# Mutating a minibinder against a DUF3783 domain-containing protein

The target was a DUF3783 domain-containing protein from Bacillota.

Target sequence: MAQIILTFGLGKEKIKVVRSIAQKNRIQIKEISRKDYNQKLGAIAGIQGFAKEKVIYNGPDFPLEMIVFSGIDSAQIDSFLADYKQTGAQTVPLKAIITPQNIFWTVEALFKELWKEHLHFLPE

Starting binder sequence: MSLFERKMLYRLRKKGLSYRPMTKEERKQFKEWAKKTIKIYKEKGDEKSLEEFLRQFGPYLFLD

Co-folded model of the target and the binder:
Amino acid sequence: MAQIILTFGLGKEKIKVVRSIAQKNRIQIKEISRKDYNQKLGAIAGIQGFAKEKVIYNGPDFPLEMIVFSGIDSAQIDSFLADYKQTGAQTVPLKAIITPQNIFWTVEALFKELWKEHLHFLPE
Amino acid sequence: MSLFERKMLYRLRKKGLSYRPMTKEERKQFKEWAKKTIKIYKEKGDEKSLEEFLRQFGPYLFLD
Repeated sequence: MAQIILTFGLGKEKIKVVRSIAQKNRIQIKEISRKDYNQKLGAIAGIQGFAKEKVIYNGPDFPLEMIVFSGIDSAQIDSFLADYKQTGAQTVPLKAIITPQNIFWTVEALFKELWKEHLHFLPE
Repeated sequence: MSLFERKMLYRLRKKGLSYRPMTKEERKQFKEWAKKTIKIYKEKGDEKSLEEFLRQFGPYLFLD
């Protein structure tokens, strides 16, 4: 399984930072277009048993940025987050890993779930 | 919620990563997919992919 970082709606500055850290650590990065927000996360990540469907997302915009880690272990995530913090770039508000649960969700569904959690548990 | 899921939630929250426990139906869906995927890797003799799959998803297979 490929080690991949999926990005959703990151601004130019943040995507440059993420791409640099991913390249340094030899982790694949994939920027996901908004038109693919109807696709299952498993398909976006290239996981066995999932295929992209011929659908275009035409729903509302999601104004928050998101990163999803696929096939990346806890130590690698810690290293990524430390490197990101060291750059001084603003934090990406929504982060998740690929799980047995969310690989069956669309990107839209993941945004909605993380957005609810973000509102309830915003850090100071 | 299982002990595994509690530990996962705690660890992921400390990193700012989201997680919620699977429902019974989600666990069933996952187990069916996992069974098919393991079978495919075994039939292909793709031991590297099987090992990586079990490393990533194996802990979740202990859920009832």

All structures and changes in binding described here were predicted by computation, and none was measured.

## Step 1: R11K+R20K

The double mutant R11K+R20K was predicted to bind more tightly than the starting design and became the parent sequence. In the binder's first helix, R11 had made no lasting contact, whereas K11 grazed target S74. In the following loop, K20 kept the arginine's salt bridge to target E113 and its packing against Q101, but gave up a backbone hydrogen bond to Q101 and contact with W105. These contacts did not readily explain the gain, and neither mutation was tried alone.

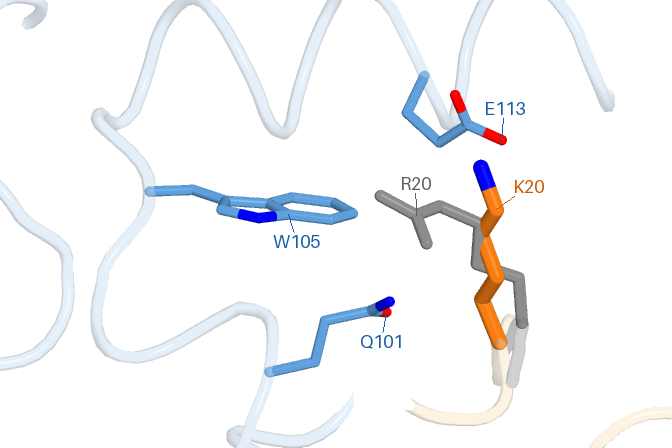
R20K beside target Q101, W105 and E113, with the old side chain in gray, the new one in orange and target residues in blue. In every panel, a dashed line is a polar contact in that particular model; the text goes by what most predictions agree on, which may be fewer bonds.

## Step 2: F30Y

F30Y was expected to make a weaker binder and was not kept. Both rings, projecting from the binder's second helix, rested against target P100. Tyrosine differs only by a hydroxyl, so the cost may have come from placing a polar group in a snug, nonpolar site.

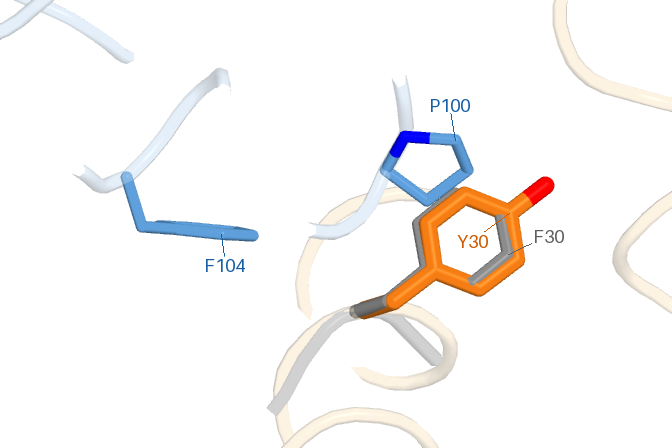
F30Y with target P100 and F104.

## Step 3: P21E+E26Y+F30V

Together, P21E+E26Y+F30V were predicted to be damaging, and the parent sequence stood. Binder P21 had made a backbone hydrogen bond to target Q101, binder E26 had both hydrogen-bonded to and leaned against that glutamine, and binder F30 had covered target P100. The variant could not be placed reliably, so its contacts were unknown. Disturbing several partners of one target loop at once was a plausible cause.

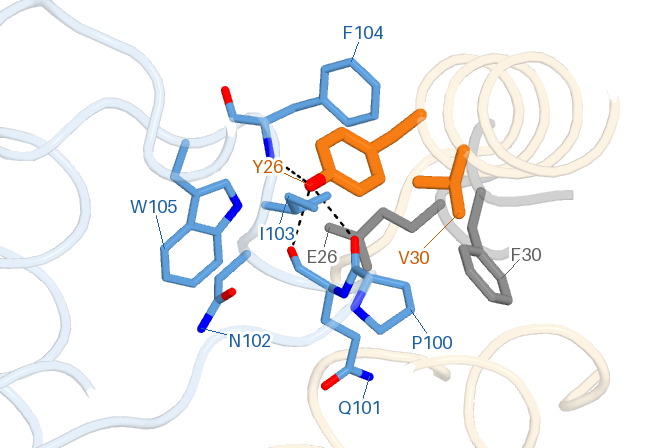
E26Y and F30V with the target stretch from P100 to W105.

## Step 4: F30M

With F30M alone, the design was predicted to bind far more weakly and was set aside. No trustworthy model of the complex emerged. Methionine is hydrophobic but flexible, which suggested that the site at target P100 depended on the flat, rigid shape of phenylalanine as well as its nonpolar character.

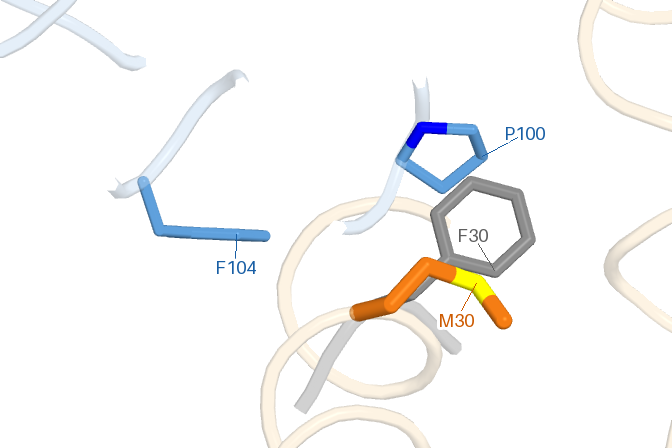
F30M near target P100 and F104.

## Step 5: F30E

F30E was predicted to be severely damaging and was discarded. The binder's position on the target became uncertain. Glutamate removed the ring that had met target P100 and, in the old arrangement, would probably have forced a charge to shed water against a nonpolar surface.

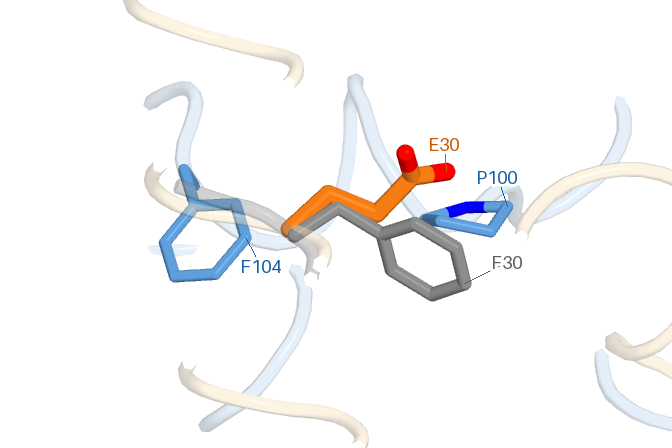
F30E alongside target P100 and F104.

## Step 6: Q56D

Q56D was predicted to be tolerated, with binding about unchanged, and the parent sequence was retained. In the binder's third helix, Q56 had touched target G71. The shorter aspartate instead lay against target M1 and hydrogen-bonded to its backbone. The exchange seemed roughly even, perhaps because a new hydrogen bond often just replaces one made with water.

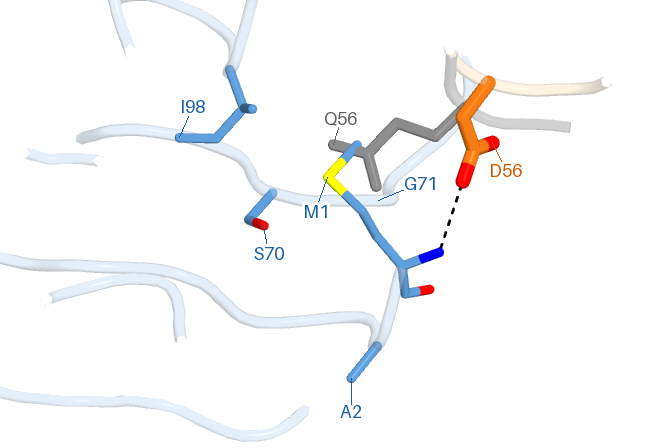
Q56D among target M1, A2, S70, G71 and I98.

## Step 7: F30L+E52R+Q56E

The F30L+E52R+Q56E variant was expected to be a much weaker binder and was dropped. In the parent sequence, F30 had met target P100, E52 had brushed target M1 and Q56 had touched target G71. The new contacts could not be established. Earlier steps made the loss of F30 the leading suspect, although the two charge changes could also have contributed.

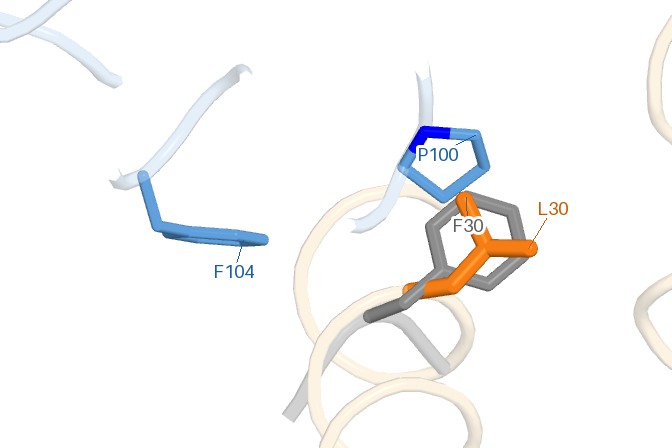
F30L with target P100 and F104, the variant overlaid on the earlier design's pose.

## Step 8: T37V

T37V was predicted to be advantageous and joined the parent sequence. This position in the binder's second helix sat against target Q48 both before and after. Valine has nearly the shape of threonine, with a methyl in place of the hydroxyl. It may have suited the nonpolar portion of the glutamine better, since even a polar residue offers carbon atoms for packing.

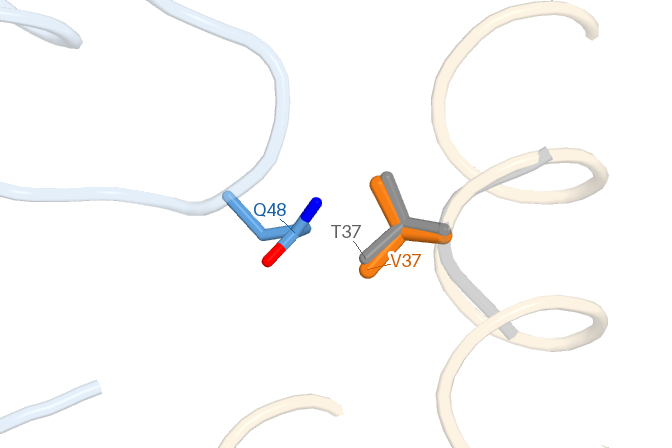
T37V next to target Q48.

## Step 9: G16R+Q29I+W33M

G16R+Q29I+W33M gave a design predicted to bind much more weakly, so none of the three was kept. Binder G16 had lightly touched target K95, and binder Q29 had rested on target F104. Binder W33 had fitted among target I47, F50, I103 and F104 while hydrogen-bonding to the backbone of Q48. The variant had no dependable placement. Methionine could not supply that ring or hydrogen bond, but replacing a flexible loop glycine might also have mattered.

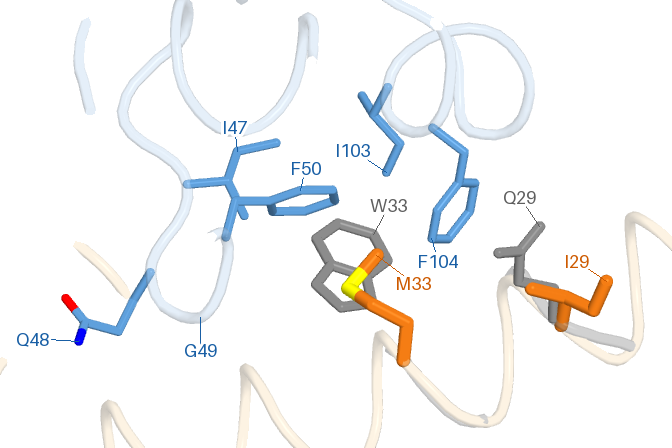
W33M and Q29I with target I47, Q48, F50, I103 and F104.

## Step 10: K15F+S18L+Y41L

A weaker binder was expected from K15F+S18L+Y41L, and the parent sequence stayed. Binder K15 had formed a hydrogen bond to target S74 and a salt bridge to D78, whereas F15 simply lay against target D78 and L81. Binder S18 had paired backbones with target K95 and hydrogen-bonded to E117, while L18 only pressed against target L114 and E117.

Binder L41 preserved the tyrosine's contact with target Q48, but binder I40 lost its own, and binder K20 no longer rested on target Q101. Trading matched polar interactions for plain packing probably accounted for some of the loss.

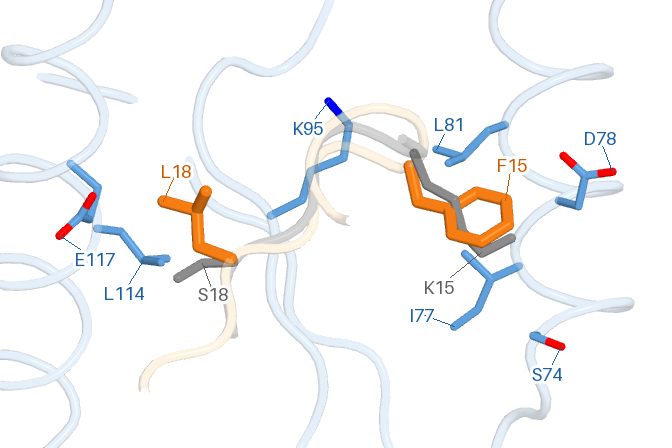
S18L and K15F with target S74, D78, L81, K95, L114 and E117.

## Step 11: P21N+R55A+Y60F

P21N+R55A+Y60F was predicted to be highly damaging and went no further. Binder P21 had made its backbone hydrogen bond to target Q101, binder Y60 had contacted target P100, and binder R55 had no regular partner. The modelled complex was too uncertain to interpret. Removing proline may have loosened the binding loop, but its effect could not be separated from the others.

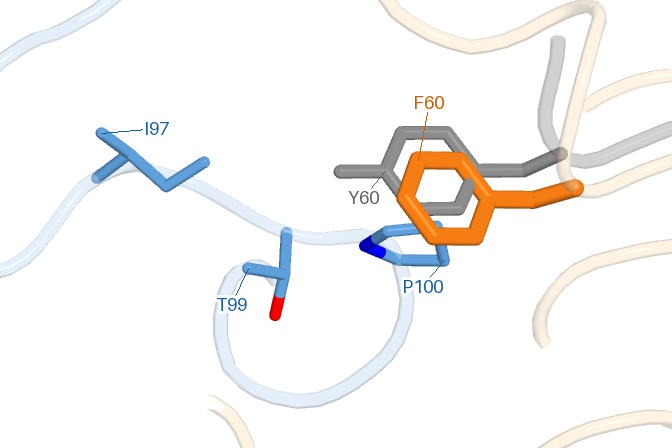
Y60F beside target I97, T99 and P100.

## Step 12: K15H+W33K+R55S

The design carrying K15H+W33K+R55S was expected to be a far weaker binder and was rejected. It could not be positioned with confidence. Histidine, usually neutral, would be a poor substitute in the salt bridge with target D78, and lysine at binder position 33 would bring a charge toward target I47, F50, I103 and F104. Either seemed a likelier cause than losing binder R55, which had made no stable contact.

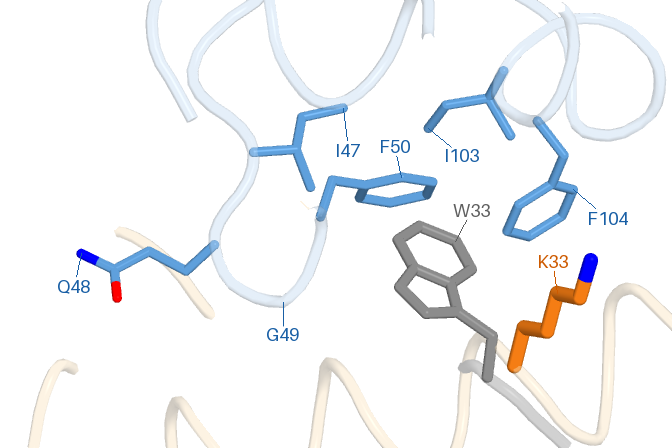
W33K with target I47, Q48, F50, I103 and F104.

## Step 13: W33Y

The W33Y variant was predicted to bind more tightly and became the parent sequence. Tyrosine retained the hydrogen bond to the backbone of target Q48 and the packing against F50, I103 and F104, though it no longer reached I47. Elsewhere, binder S18 gained contact with target L114 and binder F30 with target F104, while binder I40 lost touch with target Q48. A smaller aromatic residue that could still donate a hydrogen bond may have let its neighbours settle closer.

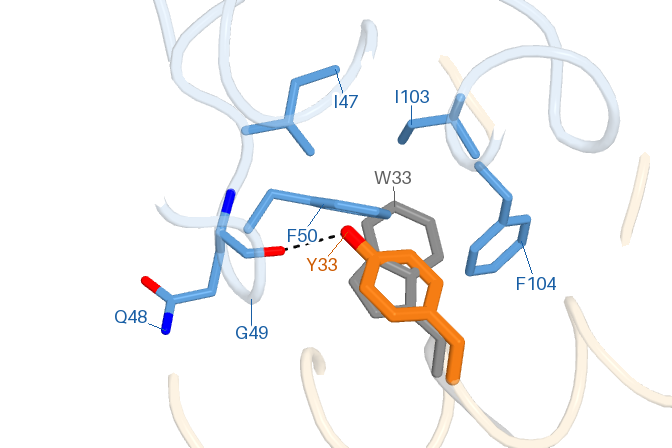
W33Y among target I47, Q48, F50, I103 and F104.

## Step 14: Q29R

Q29R was predicted to leave binding about the same and was not adopted. Like glutamine, arginine lay against target F104, while binder F53 lost contact with target M1. Both side chains have a run of methylene groups, which may have been all that the edge of this aromatic patch required.

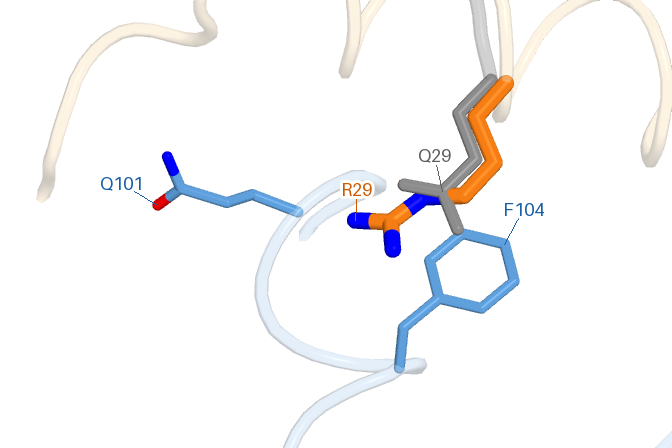
Q29R near target Q101 and F104.

## Step 15: V37D

With V37D, the binder was predicted to bind more weakly, so valine remained. Aspartate still touched target Q48, but binder F57 lost its contact with target I103. Valine had now outperformed both polar threonine and charged aspartate, consistent with a preference for a nonpolar side chain here.

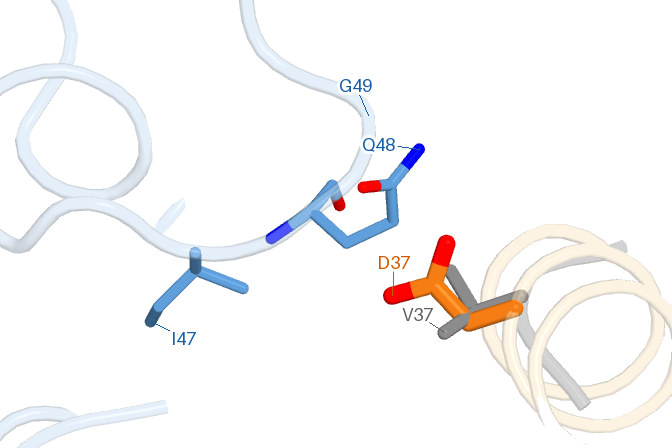
V37D beside target I47, Q48 and G49.

## Step 16: K15L+E26K+Y33F

K15L+E26K+Y33F was predicted to be very damaging and was not carried forward. Binder L15 lay against target S74, I77 and D78 without the lysine's hydrogen bond or salt bridge. Binder K26 only skimmed target Q101, where glutamate had hydrogen-bonded. Binder F33 contacted target G49, F50, I103 and F104 but lacked the hydroxyl to bond with the Q48 backbone.

Binder K20 and P21 also lost interactions with target Q101, and binder S18 with target L114, although binder I40 regained target Q48. Each mutation had removed a hydrogen bond, so the cost may have been shared.

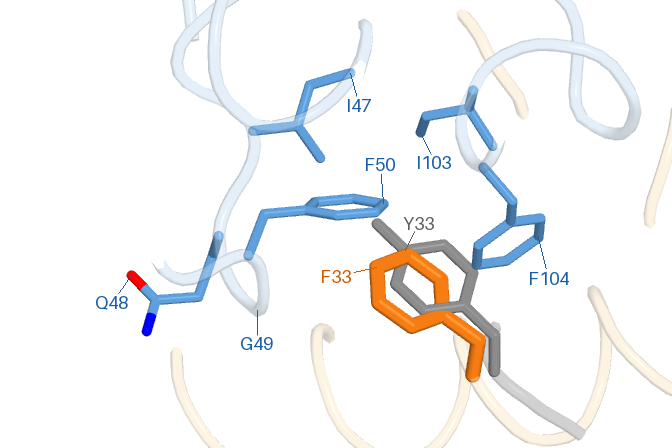
Y33F with target Q48, G49, F50, I103 and F104.

## Step 17: F30M+V37L

A much weaker binder was expected from F30M+V37L, and the parent sequence was unchanged. Binder F30 had contacted target P100 and F104, and binder V37 target Q48, but the variant yielded no reliable bound arrangement. F30M had already been very costly alone, so this step revealed little about leucine at position 37.

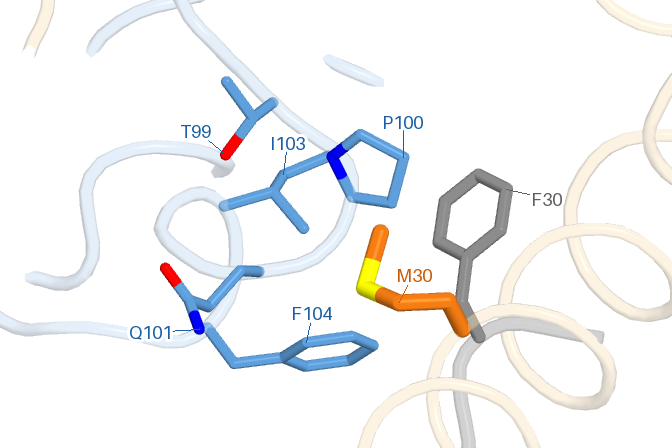
F30M near target P100, I103 and F104, with the variant superimposed on the earlier design's pose.

## Step 18: R27L+Q29R+K44E

R27L+Q29R+K44E was predicted to be advantageous, and all three mutations entered the parent sequence. In the binder's second helix, positions 27 and 44 made no persistent target contact before or after. Binder R29 still rested on target F104 but also approached the like charge of target K40, so the contacts did not explain the gain. Because Q29R alone had been neutral, the benefit presumably required one or both of the other mutations, perhaps acting through helix stability or overall charge.

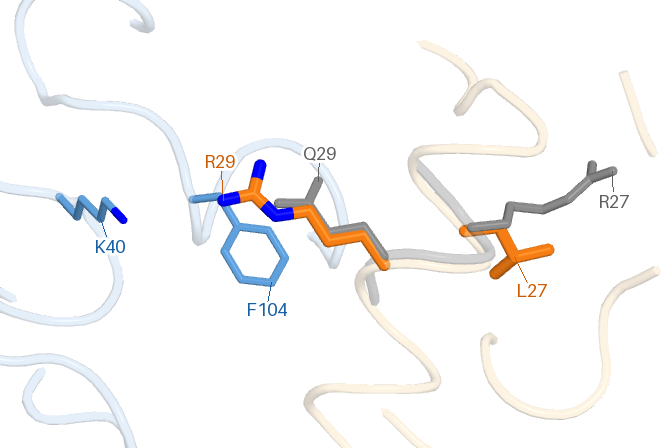
Q29R and R27L with target K40 and F104.

## Step 19: F53P

The F53P variant was predicted to bind far more weakly and was discarded. Binder F53 had leaned on target M1, whereas proline found no lasting partner. Binder F30 also lost target F104, binder F57 lost target I103, and binder R29 was no longer close to target K40. Proline cannot donate a helical backbone hydrogen bond, so distortion of the third helix could explain these scattered changes.

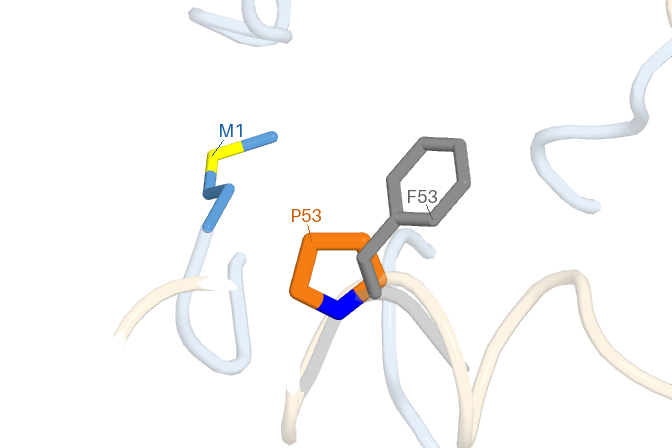
F53P next to target M1.

## The design with R11K+R20K+R27L+Q29R+W33Y+T37V+K44E

The best design came from step 18 and included the mutations kept at steps 1, 8 and 13. It was predicted to bind far more tightly than the starting binder, with a confidently modelled interface.

Final binder sequence: MSLFERKMLYKLRKKGLSYKPMTKEELKRFKEYAKKVIKIYKEEGDEKSLEEFLRQFGPYLFLD

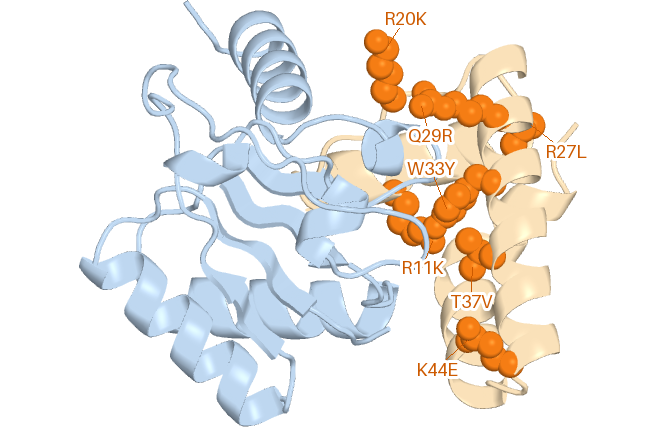
The whole final complex, with the target in pale blue, the binder in pale orange and side chains that differ from the start as orange spheres.

## What this target wanted from a binder

The predictions favored an aromatic and nonpolar face on the binder's second helix. Phenylalanine at position 30, against target P100, I103 and F104, fared better than every replacement tried. Position 33 did best with tyrosine, which offered a ring to target F50 and F104 and a hydrogen bond to the Q48 backbone. Position 37 favored valine, while position 29 accepted glutamine or arginine.

Around that face, the favored designs kept matched polar partners: binder K15 with target S74 and D78, binder S18 with target K95 and E117, a positive residue at binder position 20 with target E113, and binder P21 and E26 with target Q101. These positions were changed only in combinations, so their individual importance remained uncertain. Binder L12, L17, Y19, M22 and F57 supplied further packing but were never varied.

The predictions argued against replacing F30, putting aspartate at position 37 or placing proline at position 53 in the third helix. They also disfavored combinations that removed the ring or hydrogen-bond donor at position 33, or that exchanged the polar partners for hydrophobic bulk.